A tyrosine on a target helix, met by a proline and two leucines of the starting nanobody, is the landmark of this site. The target is an Arm DNA-binding domain-containing protein from an uncultured Alistipes species, and the site spans helical and strand surfaces and a short loop.

Target sequence: MERKRFSVTYFLRKARTNKAGLTPILARITTNGVSKEIYIQCLVPADKWSQFKERATGKDKLCQQVNSYLDDYRAIGR

Starting nanobody sequence: EVQLVESGGGLVQPGGSLRLSCAASGRTFRLNMMAWFRQAPGQEREFVAGISPLGQIILYADSVRGRFTNSRDNSKNTLYLQMNSLRAEDTAVYYCAAVFFLETDSGRRASAYDYWGQGTLVTVSS

The two are predicted to dock like this:
């Protein structure tokens, strides 16, 4: 079975921050050179996000859950 | 493969309450967008409520907002719908639905969901 070439980049859409101060995370998914941006239905406070690391930066439960979700989401694409 | 089983339906008087549950099989429950739909006789399946994988985004149809509460417990692989202030027009078969990759703005459409339960009947009658 042929293995897909797959990459995921996570980024924030700060313009869509909700009333609770949570910002949606999007995934840019690249498969065989073609990219698509999707909402992955996950929110994070913008001040607790590192774009360089593409991860939530806090050690609180919310940030741990977000990072675990991002890891699981990336693993599906393999 | 995801299997979904709804429960908690029954007969209730107007103004009453019911709590529906949807038990999910599979290790990937926490990665699914989940939703409740309902279908009355002779009608198309109608969106009721949706909830994102981490429970951070909760959607409701206008007809149920303020009366129904959608929630999930990822440790028990279970989706819940608390229905209060029930009305005759809430009578329907209620379905649990799931999808792995929900793209933007499709979560209210039945066609967005890949996995469905068999439904549980809710009857609201005096």
């Amino acid at each position: 079975m042929e293995r897909k070439r797959f990459s995921v980049t996570y980024f924030l859409r700060k313009a869509r921050t909700n009333k609770a101060g949570l910002t949606p995370i999007l995934a840019r998914i690249t498969t065989n050179g073609v990219s698509k941006e999707i909402y992955i239905q996950c929110l994070v406070p913008a001040d607790k996000w590192s774009q360089f690391k593409e991860r939530a930066t806090g050690k609180d439960k919310l940030c741990q859950q977000v990072n675990s979700y991002l890891d699981d989401y990336r693993a599906i694409g393999r | 493969e995801v299997q979904l089983v709804e429960s908690g339906g029954g007969l209730v008087q107007p103004g009453g309450s019911l709590r529906l549950s949807c038990a999910a099989s599979g290790r990937t429950f926490r990665l699914n967008m989940m939703a409740w739909f309902r279908q009355a006789p002779g009608q198309e399946r109608e969106f009721v409520a949706g909830i994102s994988p981490l429970g951070q985004i909760i959607l409701y149809a206008d007809s149920v907002r303020g009366r129904f509460t959608n929630s999930r417990d990822n440790s028990k692989n279970t989706l819940y719908l608390q229905m209060n202030s029930l009305r005759a027009e809430d009578t329907a078969v209620y379905y649990c639905a799931a999808v792995f990759f929900l793209e933007t703005d499709s979560g209210r459409r039945a066609s967005a969901y890949d996995y469905w339960g068999q439904g549980t009947l809710v009857t609201v009658s005096s």

Numbering is sequential along each chain, and CDR1, CDR2 and CDR3 are the binder's recognition loops. Every structure and outcome here comes from computation, with no affinity measured. Each design is compared with the parent sequence, the best one so far.

## Design 1

What does Gln56Leu/Glu103Tyr do to the starting binder?

It is expected to reduce affinity. In CDR2, Gln56 hydrogen-bonds to the backbone of target Leu43, while Glu103 in CDR3 forms a salt bridge with target Lys36. The variant cannot be placed reliably, but a leucine side chain cannot make that hydrogen bond and tyrosine lacks the charge, so either loss could matter.

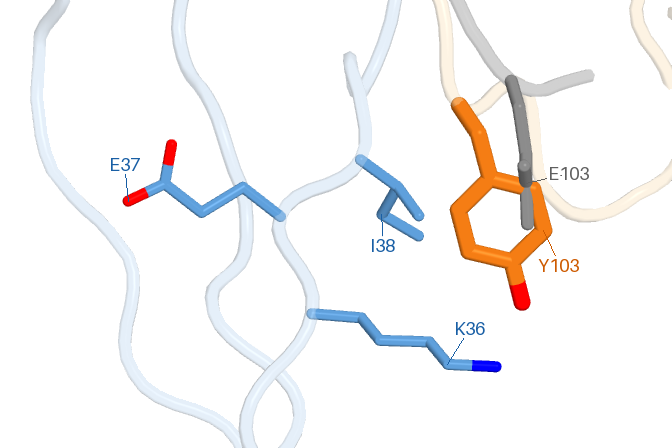
Glu103Tyr near target Lys36 and Ile38, with the old side chain gray, the new one orange and target residues blue. Dashes in these pictures mark polar contacts in a single prediction; the text counts only contacts that most of the models share.

## Design 2

How does Pro53Thr/Leu54Thr/Phe101Asn fare?

The combination is computed to be unfavorable. Binder Pro53 and Leu54 in CDR2 share target Tyr69, and Phe101 in CDR3 meets target Tyr73. Polar replacements may suit these rings less well, though no dependable model of the complex shows their contacts.

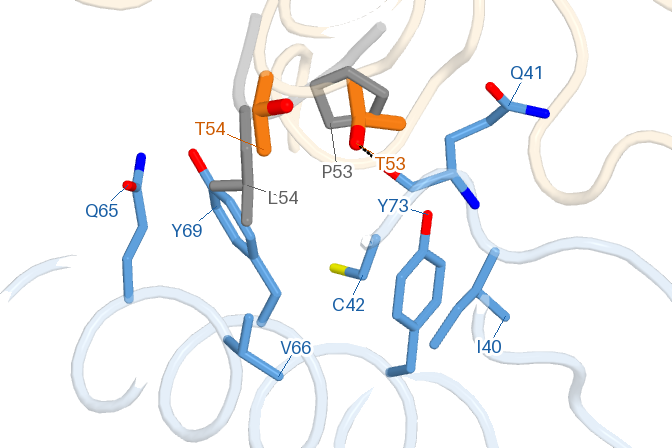
Pro53Thr/Leu54Thr with target Gln41, Val66 and Tyr69.

## Design 3

What happens with Leu54Val alone?

This substitution is expected to hurt. Binder Leu54 lies against target Val66 and Tyr69. Valine's placement is uncertain, but as it is also hydrophobic, its shorter reach or its branching near the backbone is the likely problem.

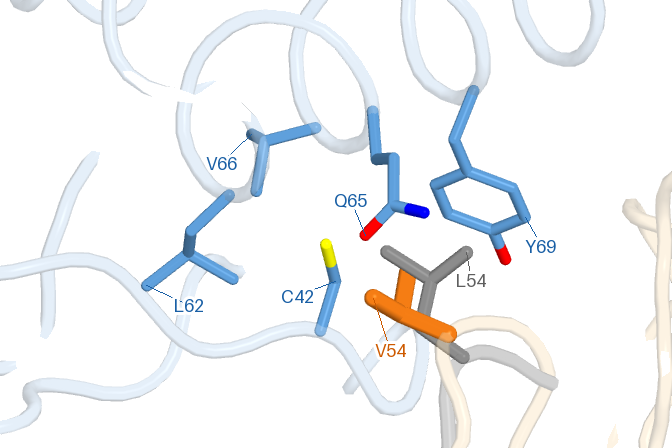
Leu54Val with target Gln65, Val66 and Tyr69.

## Design 4

Does Leu54Gly/Phe100Val/Phe101Tyr help or hurt?

Lower affinity is predicted. Glycine removes the side chain serving target Val66 and Tyr69, valine shrinks the CDR3 residue against target Ile76, and tyrosine adds a hydroxyl to the ring beside target Tyr73. The new arrangement is unresolved, and the effects cannot be separated.

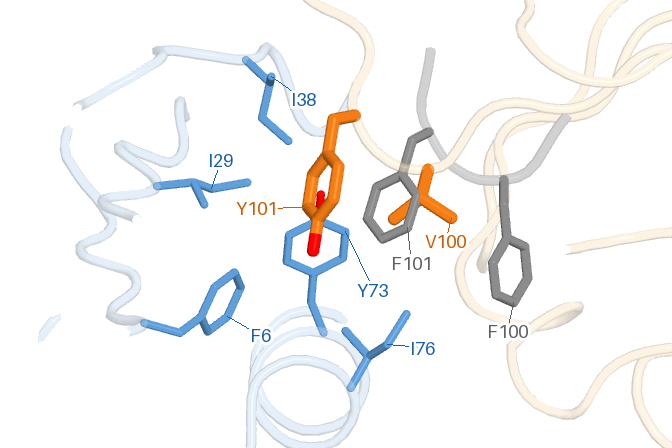
Phe100Val/Phe101Tyr with target Ile38, Tyr73 and Ile76.

## Design 5

What is the effect of Phe100Arg?

It is expected to enhance affinity and enters the parent sequence. Phenylalanine rests against target Ile76, whereas arginine only grazes target Ile76 and Arg78. Elsewhere, binder Leu54 gains contact with target Gln65. The local contacts do not explain the gain, which may reflect a small shift in how the binder sits.

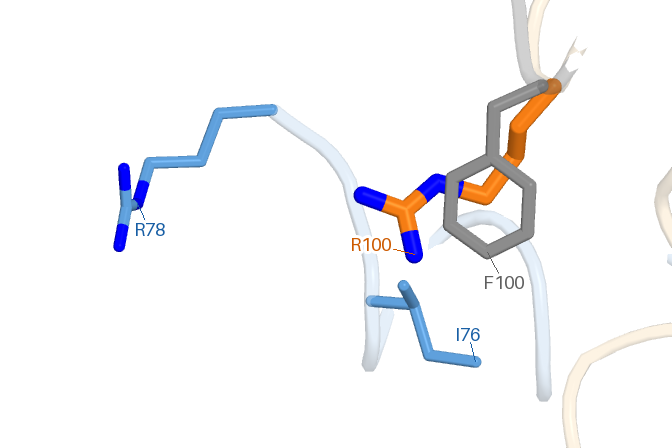
Phe100Arg with target Ile76 and Arg78.

## Design 6

How does Phe101Tyr/Glu103Asp compare with the new parent sequence?

It is computed to be strongly unfavorable. Binder Phe101 lies against target Tyr73, Ile76 and Gly77, and Glu103 reaches target Lys36 and Ile38. An added hydroxyl may be hard to bury, and aspartate offers the same charge with less reach. Neither idea can be checked, because the variant's position is uncertain.

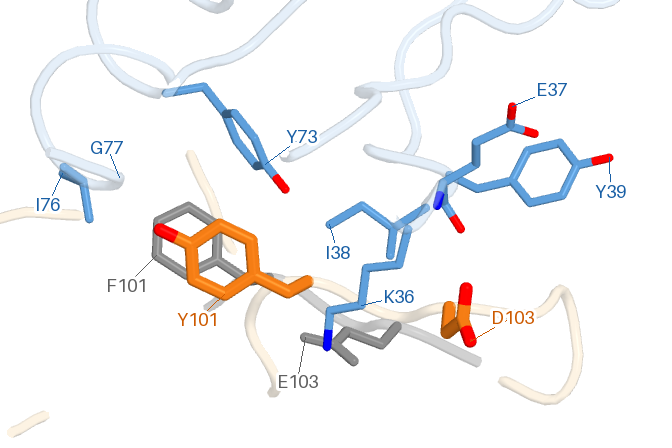
Phe101Tyr/Glu103Asp with target Lys36, Ile38, Tyr73 and Ile76.

## Design 7

What follows from Ser52Gly/Leu102Ile?

The pair is expected to reduce affinity. Glycine gives up the light touch of CDR2 Ser52 on target Gln41, while isoleucine in CDR3 keeps leucine's contact with that glutamine. Binder Leu54 trades target Gln65 for Cys42, and binder Ile57 gains Gln41, but the salt bridge from Glu103 to target Lys36 disappears, a plausible cost.

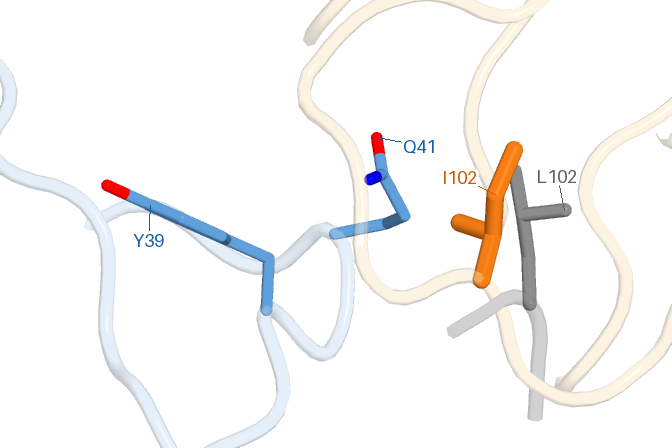
Leu102Ile with target Tyr39 and Gln41.

## Design 8

Where does Leu31Phe/Leu54Ala/Glu103Leu leave the binder?

Predicted affinity falls sharply. Leu31 in CDR1 fits against target Tyr69, Asp72 and Ile76, where phenylalanine may be too bulky. Alanine shortens the side chain meeting target Gln65, Val66 and Tyr69, and Leu103 cannot form a salt bridge with target Lys36. No trustworthy binding geometry emerges to tell these possibilities apart.

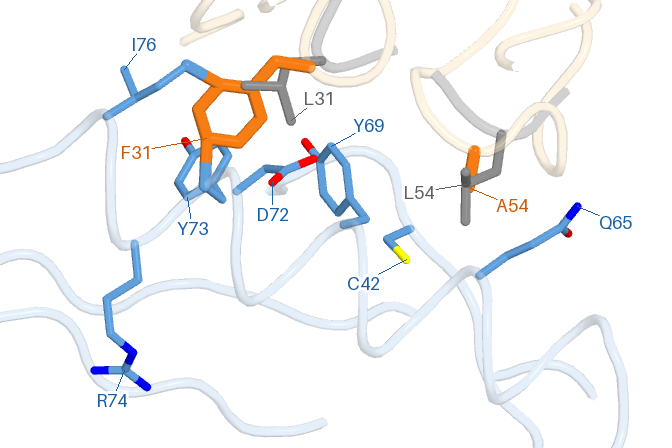
Leu31Phe/Leu54Ala with target Gln65, Tyr69, Asp72 and Ile76.

## Design 9

What does Ile57Leu/Thr104Gly/Arg109Ser do?

It is expected to help, and all three substitutions are carried forward. In CDR3, Thr104 only brushes target Gln41, but the backbone of Gly104 hydrogen-bonds to Gln41 and to the backbone of target Tyr39. Glycine's flexibility may let the loop approach the strand, although its effect is not isolated.

In CDR2, Leu57 touches target Leu43 more lightly than isoleucine does, and binder position 109 has no lasting contact before or after. Binder Gln56 gains target Leu22, Phe101 gains target Asp72, and Glu103 exchanges its bridge to target Lys36 for a hydrogen bond to Tyr73.

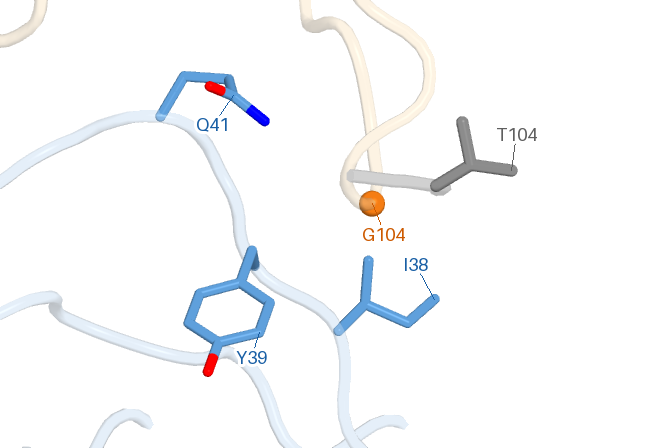
Thr104Gly with target Ile38, Tyr39 and Gln41.

## Design 10

How does Ser52His/Leu102Ile/Glu103Leu turn out?

It is expected to hurt considerably. His52 makes fuller contact with target Gln41, while Ile102 loosens its hold there. Leu103 still meets target Ile38 but lacks the glutamate's hydrogen bond to target Tyr73 and its current salt bridge, with Arg78. Those polar losses may contribute, as may binder Phe101 parting from target Tyr69 and Asp72.

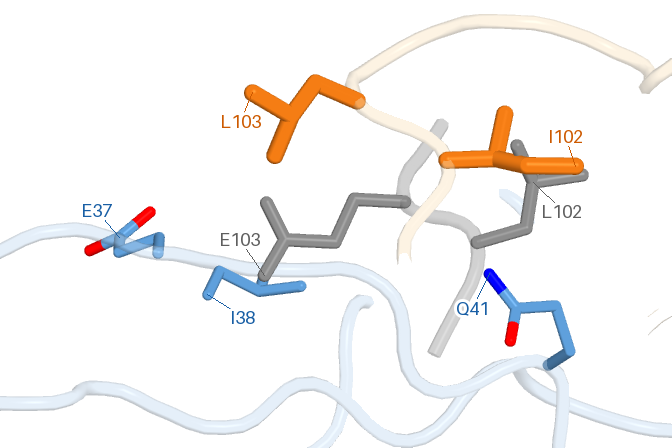
Leu102Ile/Glu103Leu with target Ile38 and Gln41, the old binder overlaid on the new pose.

## Design 11

Is Arg30Phe/Glu103Tyr favorable or unfavorable?

The computed effect is highly unfavorable. Arg30 in CDR1 pairs with target Asp72, and Glu103 with target Arg78. Neutral rings can keep neither salt bridge, which may be why the variant finds no convincing placement.

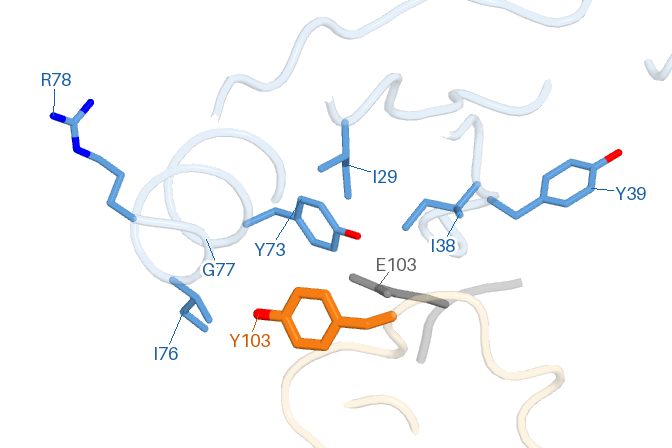
Glu103Tyr with target Ile38, Tyr73 and Arg78.

## Design 12

What comes of Leu31Glu/Leu54Thr/Gln56Tyr?

A large loss of affinity is expected. Binder Leu31 adjoins target Tyr69 and Asp72, so glutamate risks repulsion from the aspartate. Threonine offers target Gln65 and Val66 less nonpolar surface, and tyrosine may disrupt the hydrogen bond to the backbone of target Leu43. These are inferences from the parent sequence, since the new contacts are uncertain.

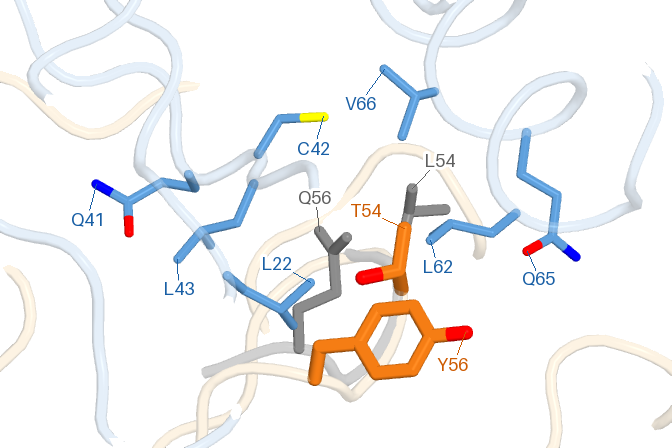
Leu54Thr/Gln56Tyr with target Leu22, Leu43, Gln65 and Val66, the variant overlaid on the earlier pose.

## Design 13

What does the charge reversal Glu103Arg do?

It is computed to be unfavorable. Arginine retains contact with target Ile38 but loses the bonds to target Tyr73 and Arg78 and brings positive charge near target Lys36. Binder Gln56 and Phe101 also shed contacts. This single substitution suggests that a position within reach of two basic target residues prefers an acid.

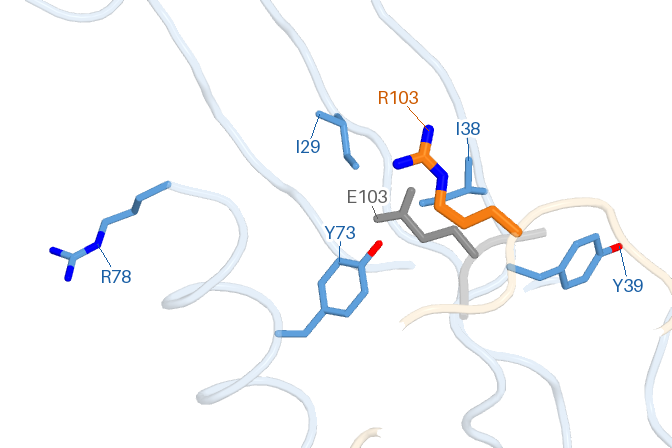
Glu103Arg with target Ile38, Tyr73 and Arg78.

## Design 14

How does the binder respond to Arg30Tyr/Ala110Glu?

Predicted affinity is about unchanged, and the parent sequence stays. Tyr30 replaces the salt bridge to target Asp72 with a hydrogen bond, while CDR3 position 110 makes no stable contact in either form. A neutral hydrogen-bond donor may therefore be enough for this aspartate.

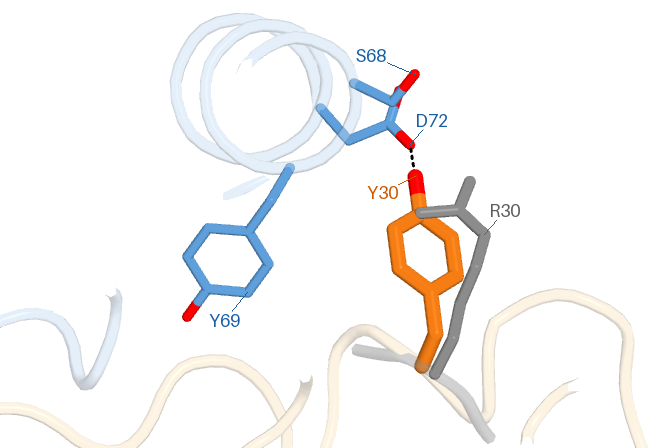
Arg30Tyr with target Ser68, Tyr69 and Asp72.

## Design 15

Does Leu102Ser help or hurt?

It is expected to reduce affinity greatly. Serine hydrogen-bonds to target Gln41 in place of leucine's packing, and binder Glu103 regains target Lys36. However, Gly104 loses its backbone bond to target Tyr39, Glu103 its bond to target Tyr73, and Phe101 its contact with target Tyr69. Leucine's shape probably helps seat the whole loop.

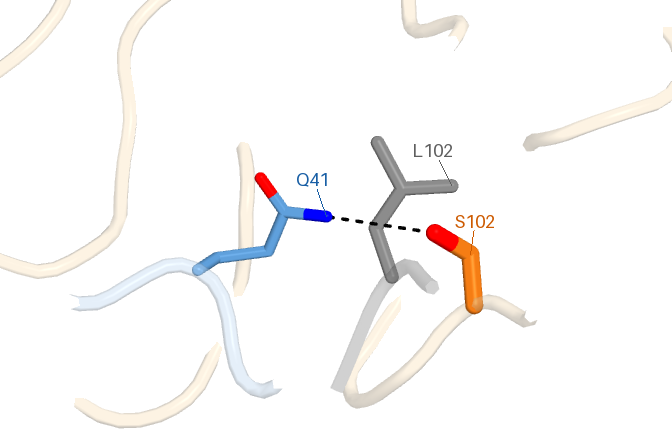
Leu102Ser with target Gln41, the old binder overlaid on the new pose.

## Design 16

What is the result of Ser52Tyr/Phe101Gly?

The pair is computed to be favorable and joins the parent sequence. Tyr52 lies against target Gln41 and Leu43, where serine only skims Gln41. Gly101 gives up phenylalanine's broad contact with the target helix for light touches on Tyr73 and the stretch from Ile38 to Gln41.

Binder Leu31 gains target Tyr73 and Ile76, and Arg30 settles against target Asp72. Meanwhile, Gln56 loses target Leu22, and Glu103 loses target Ile38 and its bond to Tyr73. CDR1 seems to take over helix surface vacated by the ring, but neither substitution can be credited alone.

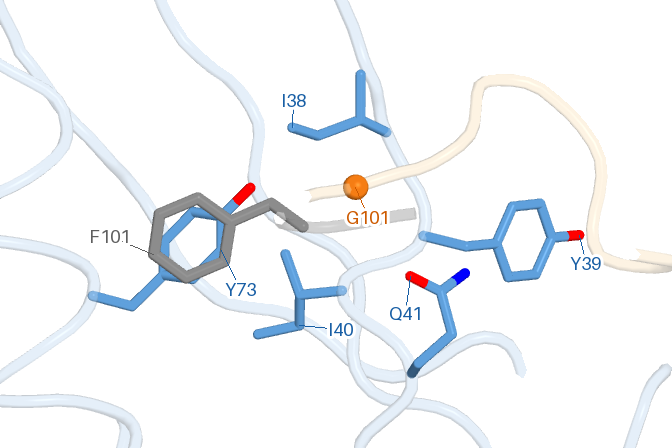
Phe101Gly with target Ile38, Tyr39, Gln41 and Tyr73, the old binder overlaid on the new pose.

## Design 17

How does Arg30Lys/Pro53Thr fare?

It is expected to hurt substantially. Lysine keeps the charge that pairs with target Asp72 but changes the bonding geometry, and threonine replaces a rigid ring lying against target Gln41 and Tyr69. The complex cannot be modelled with confidence. The earlier tolerance of Tyr30 casts suspicion on Pro53Thr, though it is never tested alone.

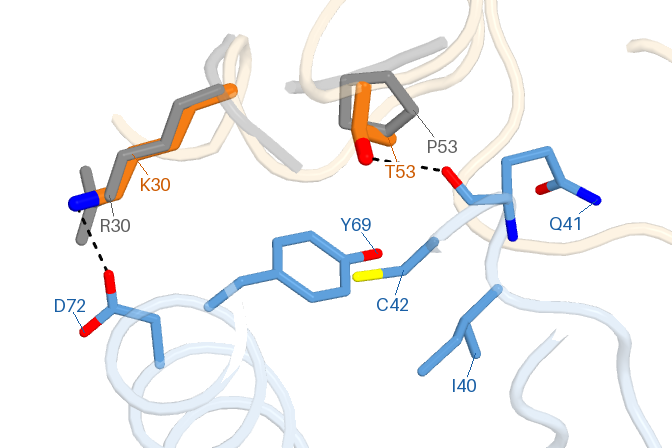
Arg30Lys/Pro53Thr with target Gln41, Tyr69 and Asp72.

## What the target wants

The best sequence overall is design 16, carrying Ser52Tyr/Ile57Leu/Phe100Arg/Phe101Gly/Thr104Gly/Arg109Ser. It is computed to be far more favorable than the start, with moderate confidence in its interface.

Final sequence: EVQLVESGGGLVQPGGSLRLSCAASGRTFRLNMMAWFRQAPGQEREFVAGIYPLGQLILYADSVRGRFTNSRDNSKNTLYLQMNSLRAEDTAVYYCAAVRGLEGDSGRSASAYDYWGQGTLVTVSS

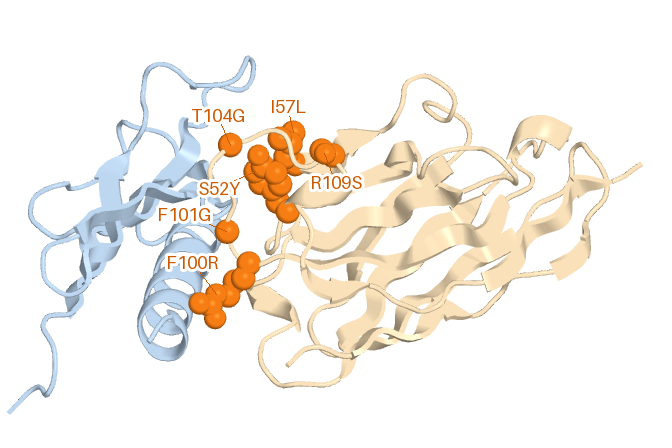
The final complex, with the target pale blue, the binder pale orange and side chains that differ from the start as orange spheres.

Along the target helix from Gln65 to Ile76, the predictions favor nonpolar binder side chains: Leu31, Pro53 and Leu54, gathered around target Tyr69. Target Asp72 appears to suit a salt bridge or hydrogen bond from binder position 30. Arginine is preferred to phenylalanine at binder position 100, for reasons the contacts leave unclear.

Around target Gln41 and Leu43, the predictions favor binder Leu102, a hydrogen-bonding Gln56, and Tyr52 paired with Gly101. They also favor a CDR3 backbone that can bond to the backbone of target Tyr39, as Leu102 does in the final model. There, binder Glu103 and Asp105 supply negative charges for target Lys36 and Arg16, respectively.

The clearest substitutions to avoid, each computed to be unfavorable alone, are Leu54Val, Leu102Ser and Glu103Arg. Every design that alters one of these three positions is expected to lose affinity, even when the replacement is chemically similar.